# Nanobody substitutions against ribosomal protein uS17

The target was small ribosomal subunit protein uS17 from the PVC group.

Target sequence: MSQVPVEEKPTPERILRKERVGRVVSAKMDKTVVVLVERRVPHPRYKKIVTKRKRLYAHNEGNRAKEGDWVKVRETRPLSRLKRWEVVEILRKEEPRIEEVTP

Starting nanobody, numbered sequentially along the chain: QVQLQESGGGLVQPGGSLRLSCTASESLENIFFEGWYRQISGKERELVARIMMFVGEPDYSDSVKGRFTITRDNTKNTVYLQMNSLKRGDTAVYYCNALRQRDWEVRDIWGQGTQVTVSS

Structure prediction before any mutation:
Amino acid sequence: MSQVPVEEKPTPERILRKERVGRVVSAKMDKTVVVLVERRVPHPRYKKIVTKRKRLYAHNEGNRAKEGDWVKVRETRPLSRLKRWEVVEILRKEEPRIEEVTP
Amino acid sequence: QVQLQESGGGLVQPGGSLRLSCTASESLENIFFEGWYRQISGKERELVARIMMFVGEPDYSDSVKGRFTITRDNTKNTVYLQMNSLKRGDTAVYYCNALRQRDWEVRDIWGQGTQVTVSS
């Protein structure tokens, strides 16, 4: 039985939308999270790897992503002055910590 | 471009086992996760198992938890899916997947898929 390869073309509206992965560093705003994304690059002069960081503001429908979660965000139309991304997937929820139940 | 090659699929009886392998054509740098999805005929592709490269335990879907085990051999650029106690409902095309970062953008990389059929 023949099968078409699964990696068919994305939907047209997703072809040009960029995606990022990062960790939610703030979820204090309603329906908005701040996501820290990182990129590791070789330093042009030294032989070591350096980390570059950016903060993205992303729409958090239903406030489902929480601080510490790893999320995938997708570029969207500007939703506000800073918010140009939306959370499309929670890749990993932060594991429970010892202090989650103790004051 | 990086390519993922799956192997290990095939026909097996209920209760049997298979081990899937997924080898990358080159060492994958800046990977957030690598794992397996499956597509049961007539249904959407669904997560089976996933390893995050910098985070704790692998993720498993509830339907395979306790029966499947994902492992990674970094020296061979290979991810394995050990599938035990297979059921007819596990029949699907299994796809290897990695989420790689290029510049600031991430991209999914998918294999071509390998058929797993559980039938007596």
């Amino acid at each position: 039985m023949s099968q078409v390869p699964v990696e068919e073309k994305p939907t047209p509206e997703r072809i040009l939308r960029k995606e990022r992965v990062g960790r939610v560093v703030s979820a204090k705003m309603d329906k908005t999270v701040v996501v820290l994304v990182e990129r590791r690059v070789p330093h042009p002069r030294y032989k070591k790897i350096v980390t570059k960081r950016k903060r993205l503001y992303a729409h958090n429908e239903g406030n489902r992503a929480k601080e510490g979660d790893w999320v995938k965000v997708r570029e969207t139309r500007p939703l506000s002055r800073l918010k140009r991304w939306e959370v499309v997937e929670i890749l990993r929820k932060e594991e429970p910590r010892i202090e989650e139940v103790t004051p | 471009q990086v390519q993922l090659q799956e192997s290990g699929g095939g026909l097996v009886q209920p209760g049997g086992s298979l081990r899937l392998s997924c080898t990358a054509s080159e060492s994958l740098e800046n990977i957030f996760f690598e794992g397996w999805y499956r597509q049961i005929s007539g249904k959407e592709r669904e997560l089976v198992a996933r390893i995050m490269m910098f985070v704790g335990e692998p993720d498993y879907s509830d339907s395979v938890k306790g029966r499947f085990t994902i492992t990674r051999d970094n020296t061979k650029n290979t991810v394995y899916l050990q599938m035990n106690s297979l059921k007819r409902g596990d029949t699907a095309v299994y796809y290897c997947n990695a989420l790689r970062q290029r510049d600031w953008e991430v991209r999914d990389i998918w294999g071509q898929g390998t058929q797993v059929t559980v039938s007596s």

All structures and effects reported here were computed rather than measured.

## Contacts across the binder loops

The first mutant combined F to L at position 33, G to Y at 56, Q to P at 101 and W to I at 104. In the starting design, the initial baseline, F33 rested on target L91, G56 grazed target R92, and Q101 hydrogen-bonded to the backbone of target E38. W104 lay against target R20, V37, E38, R39 and K52 through K54, and made a backbone hydrogen bond with R20. Predicted binding was greatly reduced, and no reliable pose emerged. Isoleucine probably could not cover the broad tryptophan site, though any of the substitutions could have contributed.

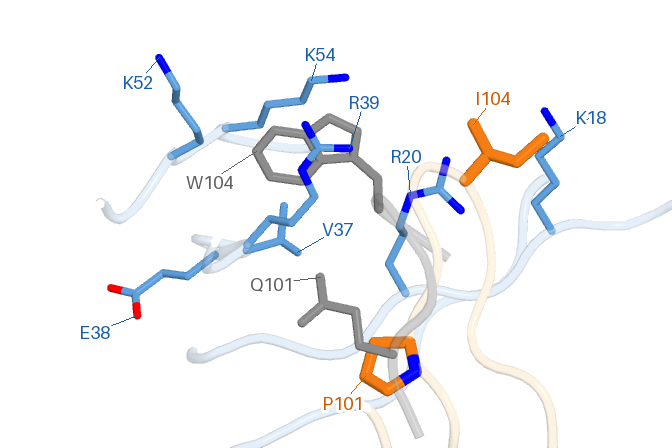
W to I at 104 and Q to P at 101, laid onto the baseline pose near target R20, E38 and R39, with old side chains gray, new ones orange and target residues blue. Here and below, any dashes link polar atoms that lie close in one sampled model; the discussion ignores those that don't recur across predictions.

Next came N to D at position 30, D to E at 103, V to D at 106 and D to K at 108. N30 had only brushed target R40, while D103 and D108 formed salt bridges with target R39 and K72, respectively. V106 lay along target E19, R20 and V21, its backbone hydrogen-bonded to that of E19. The calculation strongly disfavored this mutant and could not place it with confidence. Repulsion was a plausible cause, since D106 would face target E19 and K108 would face target K72.

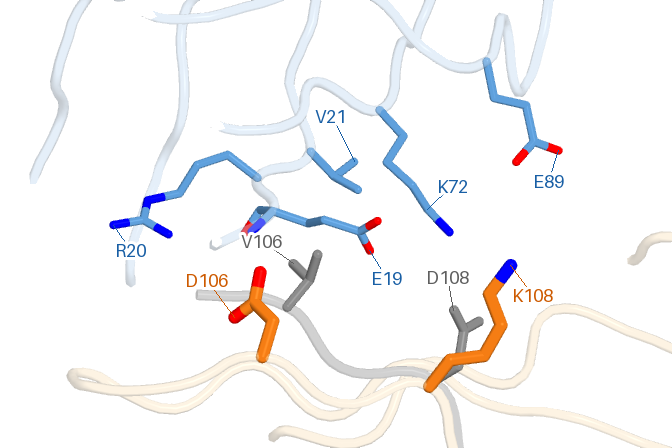
V to D at 106 and D to K at 108, laid onto the baseline pose beside target E19, V21 and K72.

Another mutant carried F to Y at position 33, R to A at 50, D to A at 59 and W to Y at 104. Besides the F33 and W104 contacts, this involved a hydrogen bond from R50 to the backbone of target L91 and the marginal contact of D59 with target L91 and R92. Predicted binding fell sharply, with no dependable pose. Alanine could not supply the arginine's hydrogen bond, but that loss was not separable from the aromatic swaps.

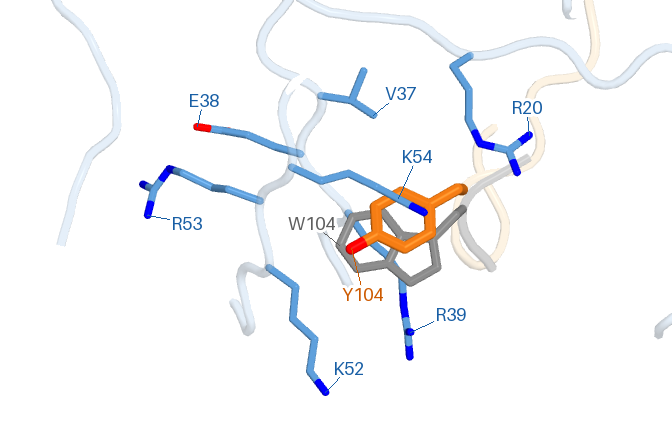
W to Y at 104, with target R20, V37 to R39 and K52 to K54.

## CDR2 at target W70, L91 and R92

M to F at position 52 was paired with V to F at 55. Both old side chains touched target W70, and M52 also reached target R92. The pair was strongly favored by the calculation and became the baseline. F52 now sat against target L91 and R92, and F55 against W70 and R92, although binder W104 lost its backbone hydrogen bond to target R20. Flat rings probably suited this surface of indole, leucine and arginine side chains better than the aliphatic residues had. Neither substitution was tested alone.

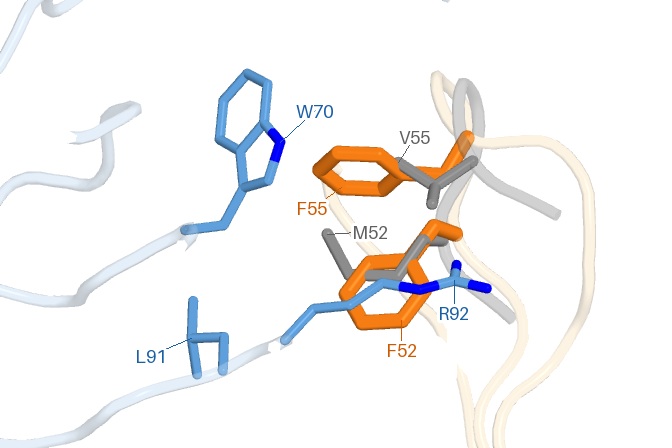
M to F at 52 and V to F at 55, with target W70, L91 and R92.

R to F at position 50 was tried by itself. In the new baseline, R50 formed a salt bridge with target E89 as well as its hydrogen bond to the L91 backbone. Predicted binding was much reduced, and the pose became uncertain. Phenylalanine offers neither a charge nor a hydrogen-bond donor, so this spot appeared to need polar chemistry despite its hydrophobic neighbors.

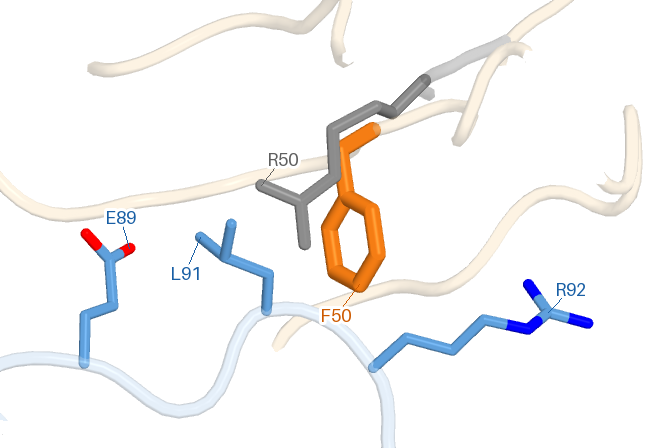
R to F at 50, near target E89, L91 and R92.

F to L at position 52 and F to Y at 55 altered the rings lying on target L91, R92 and W70. This mutant was heavily disfavored. L52 touched target W70 and R92 but not L91, while Y55 stayed on W70 and made a backbone hydrogen bond with R92. Binder W104 regained its hydrogen bond to target R20, but binder D59 lost a salt bridge it had made with R92 in the baseline. Ring packing and that ion pair may have been worth more than the added hydrogen bonds.

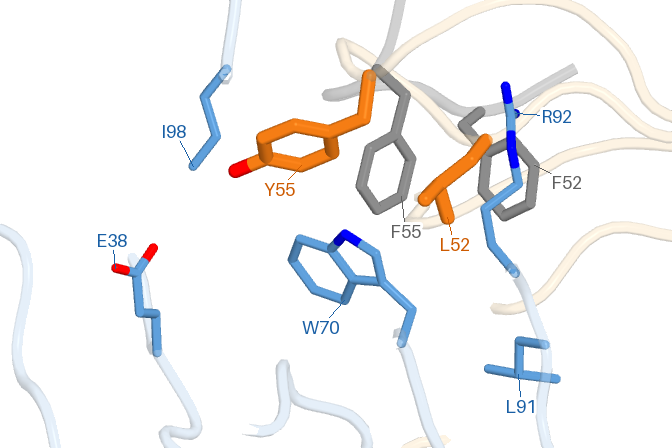
F to L at 52 and F to Y at 55, with target W70, L91 and R92.

## CDR3 and the target strands

E to V at position 105 and V to I at 106 changed the stretch that ran along target K18 through V21, where E105 leaned on K18. Predicted binding dropped steeply, and no pose was trustworthy. Removing an acid beside the target's basic residues may have hurt, as may extra bulk at the backbone pairing with target E19.

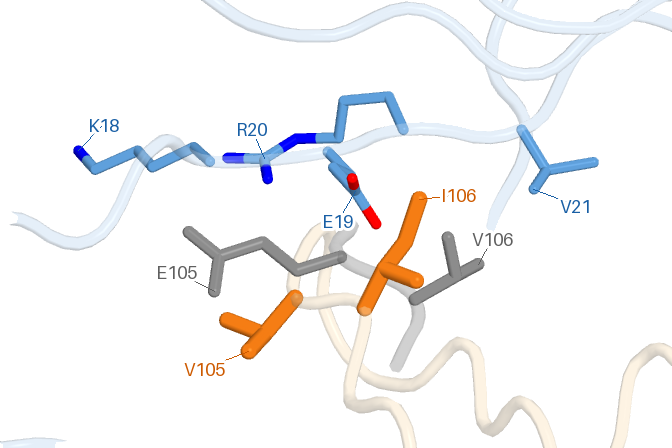
E to V at 105 and V to I at 106, beside target K18 to V21.

The following mutant had F to I at position 32, F to V at 52, V to S at 106 and D to S at 108. F32 and V106 had both touched target V21, F52 had covered target L91 and R92, and D108 had paired with target K72 while sitting near the like-charged E19. The calculation strongly disfavored the set and gave no settled pose. Every new side chain was smaller, so the cumulative loss of contact was a likely cause.

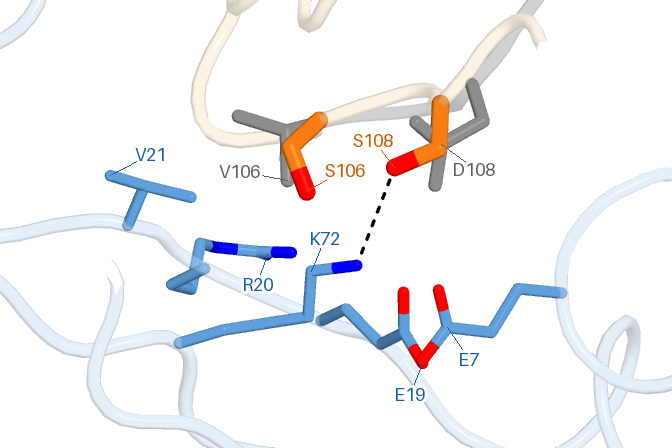
V to S at 106 and D to S at 108, with target E19, V21 and K72.

D to N at position 103 removed the charge from a residue that lay against target R39 and formed a salt bridge with it. Predicted binding was essentially unchanged, and the baseline was kept. N103 hydrogen-bonded to the same arginine, suggesting that a negative charge was dispensable here.

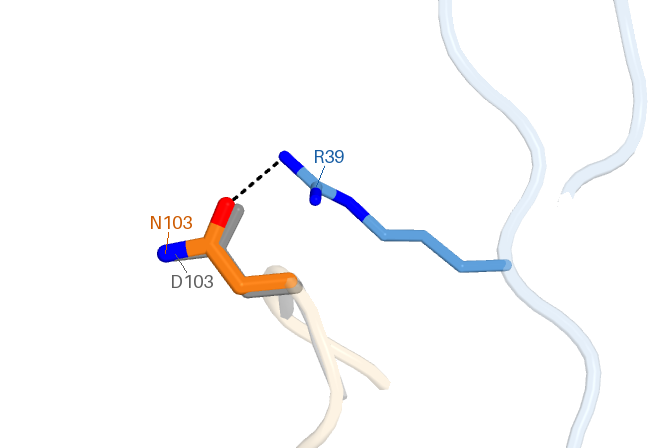
D to N at 103, next to target R39.

D to L at position 59 came with V to N at 106. D59 had been paired with target R92, and V106 had rested on target E19 through V21. The result was a large reduction in predicted binding, without a credible pose. Leucine could not keep the salt bridge, and asparagine put a polar group beside target V21; either might have been responsible.

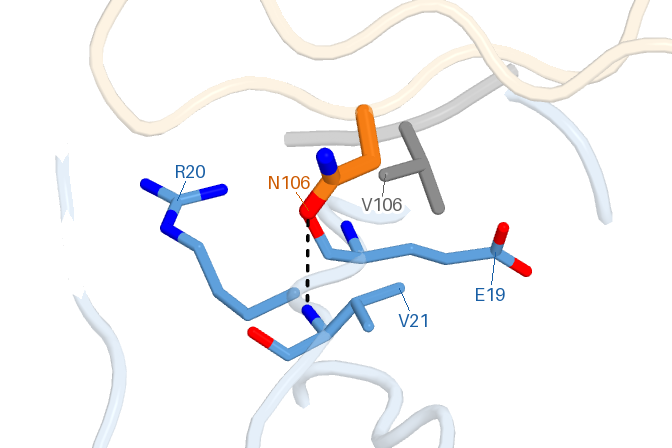
V to N at 106, with target E19, R20 and V21.

F to L at position 33 was then combined with W to F at 104, changing the residues on target L91 and in the broad site around target R20, R39 and K54. Predicted binding was greatly reduced. The binder shifted, with L33 still on target L91. F104 made a backbone hydrogen bond with target R20 and kept much of the site, but no longer reached E38 or R53. The smaller ring probably filled the site less well, although position 33 could have shared the blame.

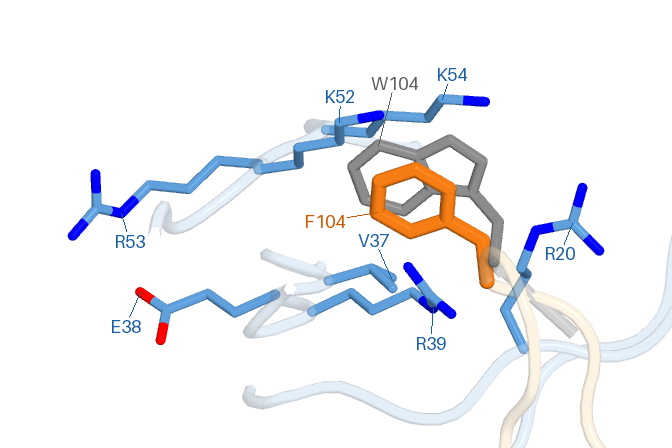
W to F at 104, among target R20, V37 to R39 and K52 to K54.

## Around target E38

Q to T at position 101 replaced the side chain that hydrogen-bonded to the backbone of target E38. This single substitution was strongly disfavored, leaving no well-defined pose. Threonine can form hydrogen bonds, but it was probably too short to reach the same partner.

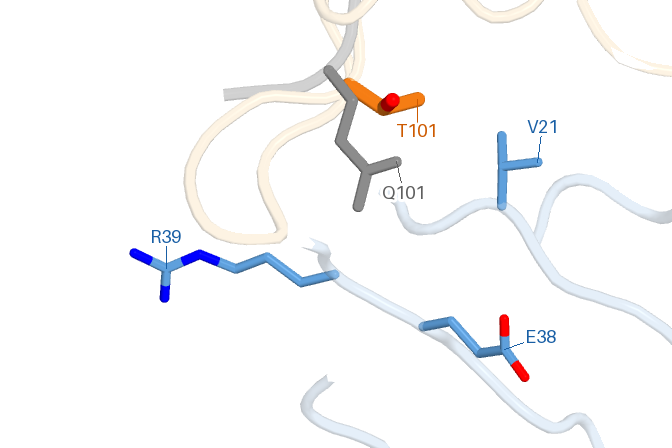
Q to T at 101, with target V21, E38 and R39.

F to R at position 54 changed a CDR2 residue that had no consistent contact with the target. Predicted binding improved, and this mutant became the baseline, retaining F52 and F55. R54 formed a salt bridge with target E38. A long, positive side chain apparently reached an acid that the phenyl ring could not use.

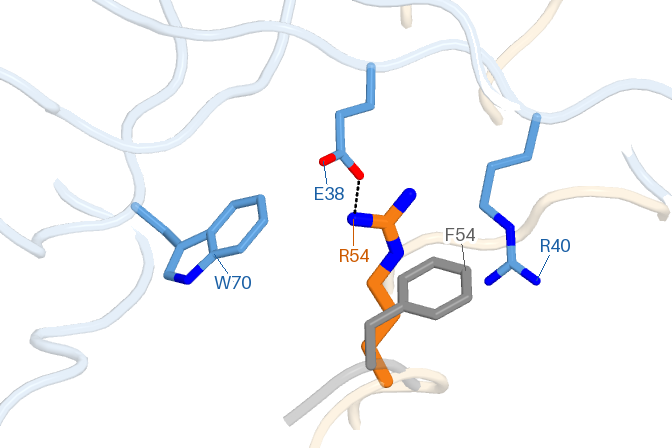
F to R at 54, near target E38, R40 and W70.

Q to L at position 101 again replaced the hydrogen-bond partner of the target E38 backbone. The calculation disfavored it by a wide margin. L101 settled against target V21 in a shifted pose, while binder L99 lost contact with target K72, and binder E105 lost both its contact with target K18 and a salt bridge with R20. Together with the threonine result, this suggested that glutamine's reach and polar tip helped hold CDR3 in place.

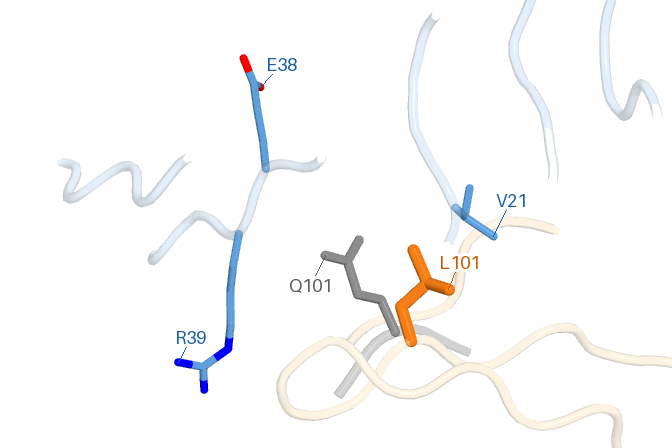
Q to L at 101, with target V21, E38 and R39.

## The CDR loops in combination

One mutant joined R to K at position 50, F to W at 52, L to F at 99 and V to P at 106. In the baseline, R50 engaged target E89 and L91, F52 touched R92, L99 touched K72, and V106 paired with the E19 backbone. Predicted binding stayed about level, so none of these was carried forward.

The pose moved. K50 only skimmed target L91, W52 spread over target W70, L91 and R92, F99 met target V21, and P106 touched target E19 and V21 without the backbone hydrogen bond. Binder E105 now hydrogen-bonded to the target E19 backbone and binder N30 to that of target R40, while binder D108 left both its partner K72 and the repelling E19 on the target. Gains and losses seemed to cancel.

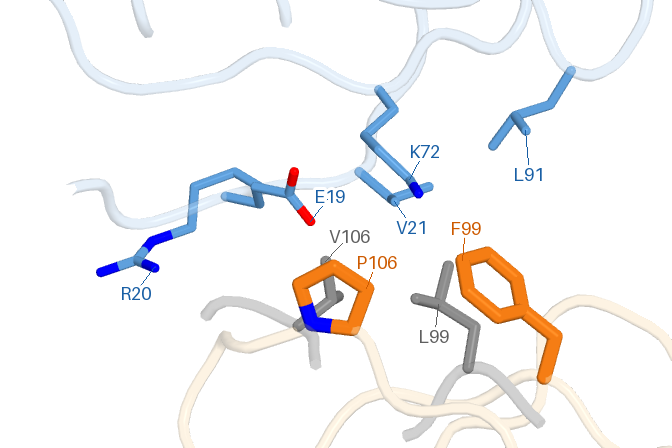
V to P at 106 and L to F at 99, with target E19, V21 and K72.

R to V at position 54, E to I at 57, W to F at 104 and E to P at 105 were made together. R54 and E105 had formed salt bridges with target E38 and R20, respectively, E57 had a backbone hydrogen bond with target R92, and W104 occupied its broad site. Predicted binding was far weaker, and no convincing pose remained. Losing the ion pairs while shrinking the ring at 104 was probably too much at once.

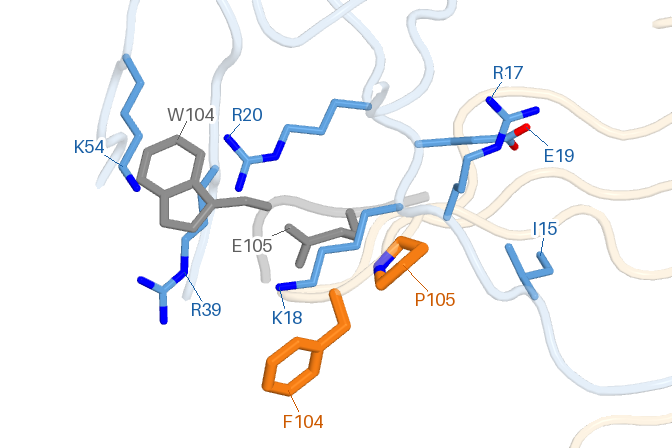
W to F at 104 and E to P at 105, laid onto the baseline pose near target K18, R20, R39 and K54.

F to I at position 32 was combined with F to W at 52, E to W at 57 and D to Y at 103. F32 had touched target V21, W70 and L91 in this baseline. F52 and E57 contacted target R92, and D103 paired with target R39. The calculation favored this mutant, which became the baseline.

I32 kept only target V21, while W52 covered target W70, L91 and R92, and W57 lay on W70 and R92. Y103 rested against target R39 without a salt bridge. Binder D59 gained packing against target R92 as binder F55 lost it. The tryptophans plausibly took over surface that F32 had covered, but no substitution could be credited individually.

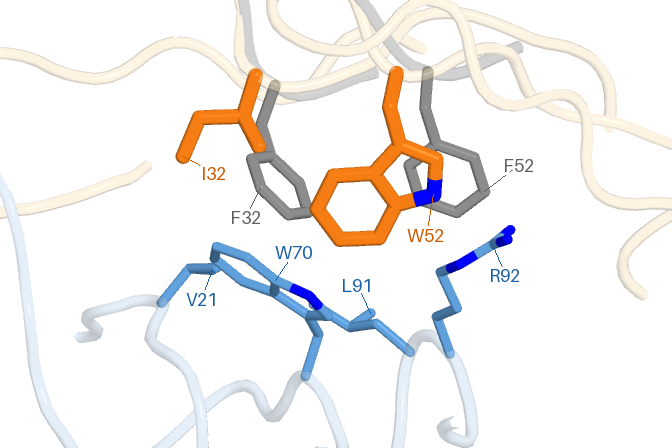
F to W at 52 and F to I at 32, with target V21, W70, L91 and R92.

## What the predictions favor on uS17

That last mutant was the best overall, with a confidently modelled interface and predicted binding far above the start. It carried the substituted residues I32, W52, R54, F55, W57 and Y103.

Final sequence: QVQLQESGGGLVQPGGSLRLSCTASESLENIIFEGWYRQISGKERELVARIWMRFGWPDYSDSVKGRFTITRDNTKNTVYLQMNSLKRGDTAVYYCNALRQRYWEVRDIWGQGTQVTVSS

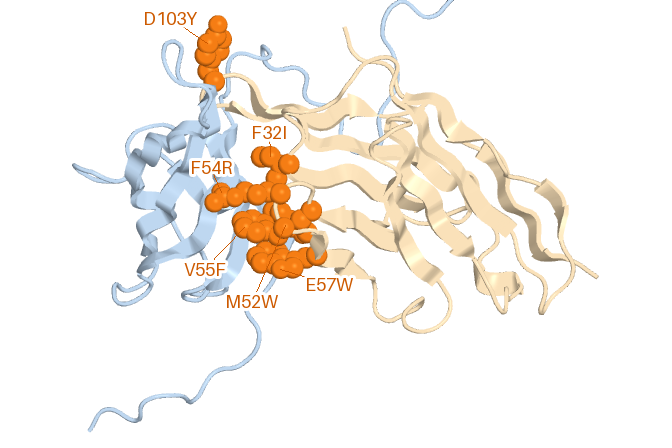
The final complex, with the target pale blue, the binder pale orange and side chains that differ from the start as orange spheres.

The predictions favored aromatic side chains at binder positions 52, 55 and 57 over the target's W70, L91 and R92 patch, with F33 also on L91 and a hydrophobic residue at 32 on target V21. Around that patch they favored matched charges: binder R50 with target E89, R54 with E38, and D59 with R92.

In CDR3, they favored Q101 reaching the target E38 backbone, W104 spanning the site from target R20 to K54, and a compact nonpolar residue at 106. Binder E105 and D108 complemented target R20 and K72, although the D108 pairing was lost in one mutant with no net cost. Position 103 did not need its charge.

The clearest things to avoid, each tested alone, were phenylalanine at 50 and threonine or leucine at 101. Smaller side chains at 104 and polar ones at 106 were also consistently disfavored by the calculation, but only ever in combination with other substitutions.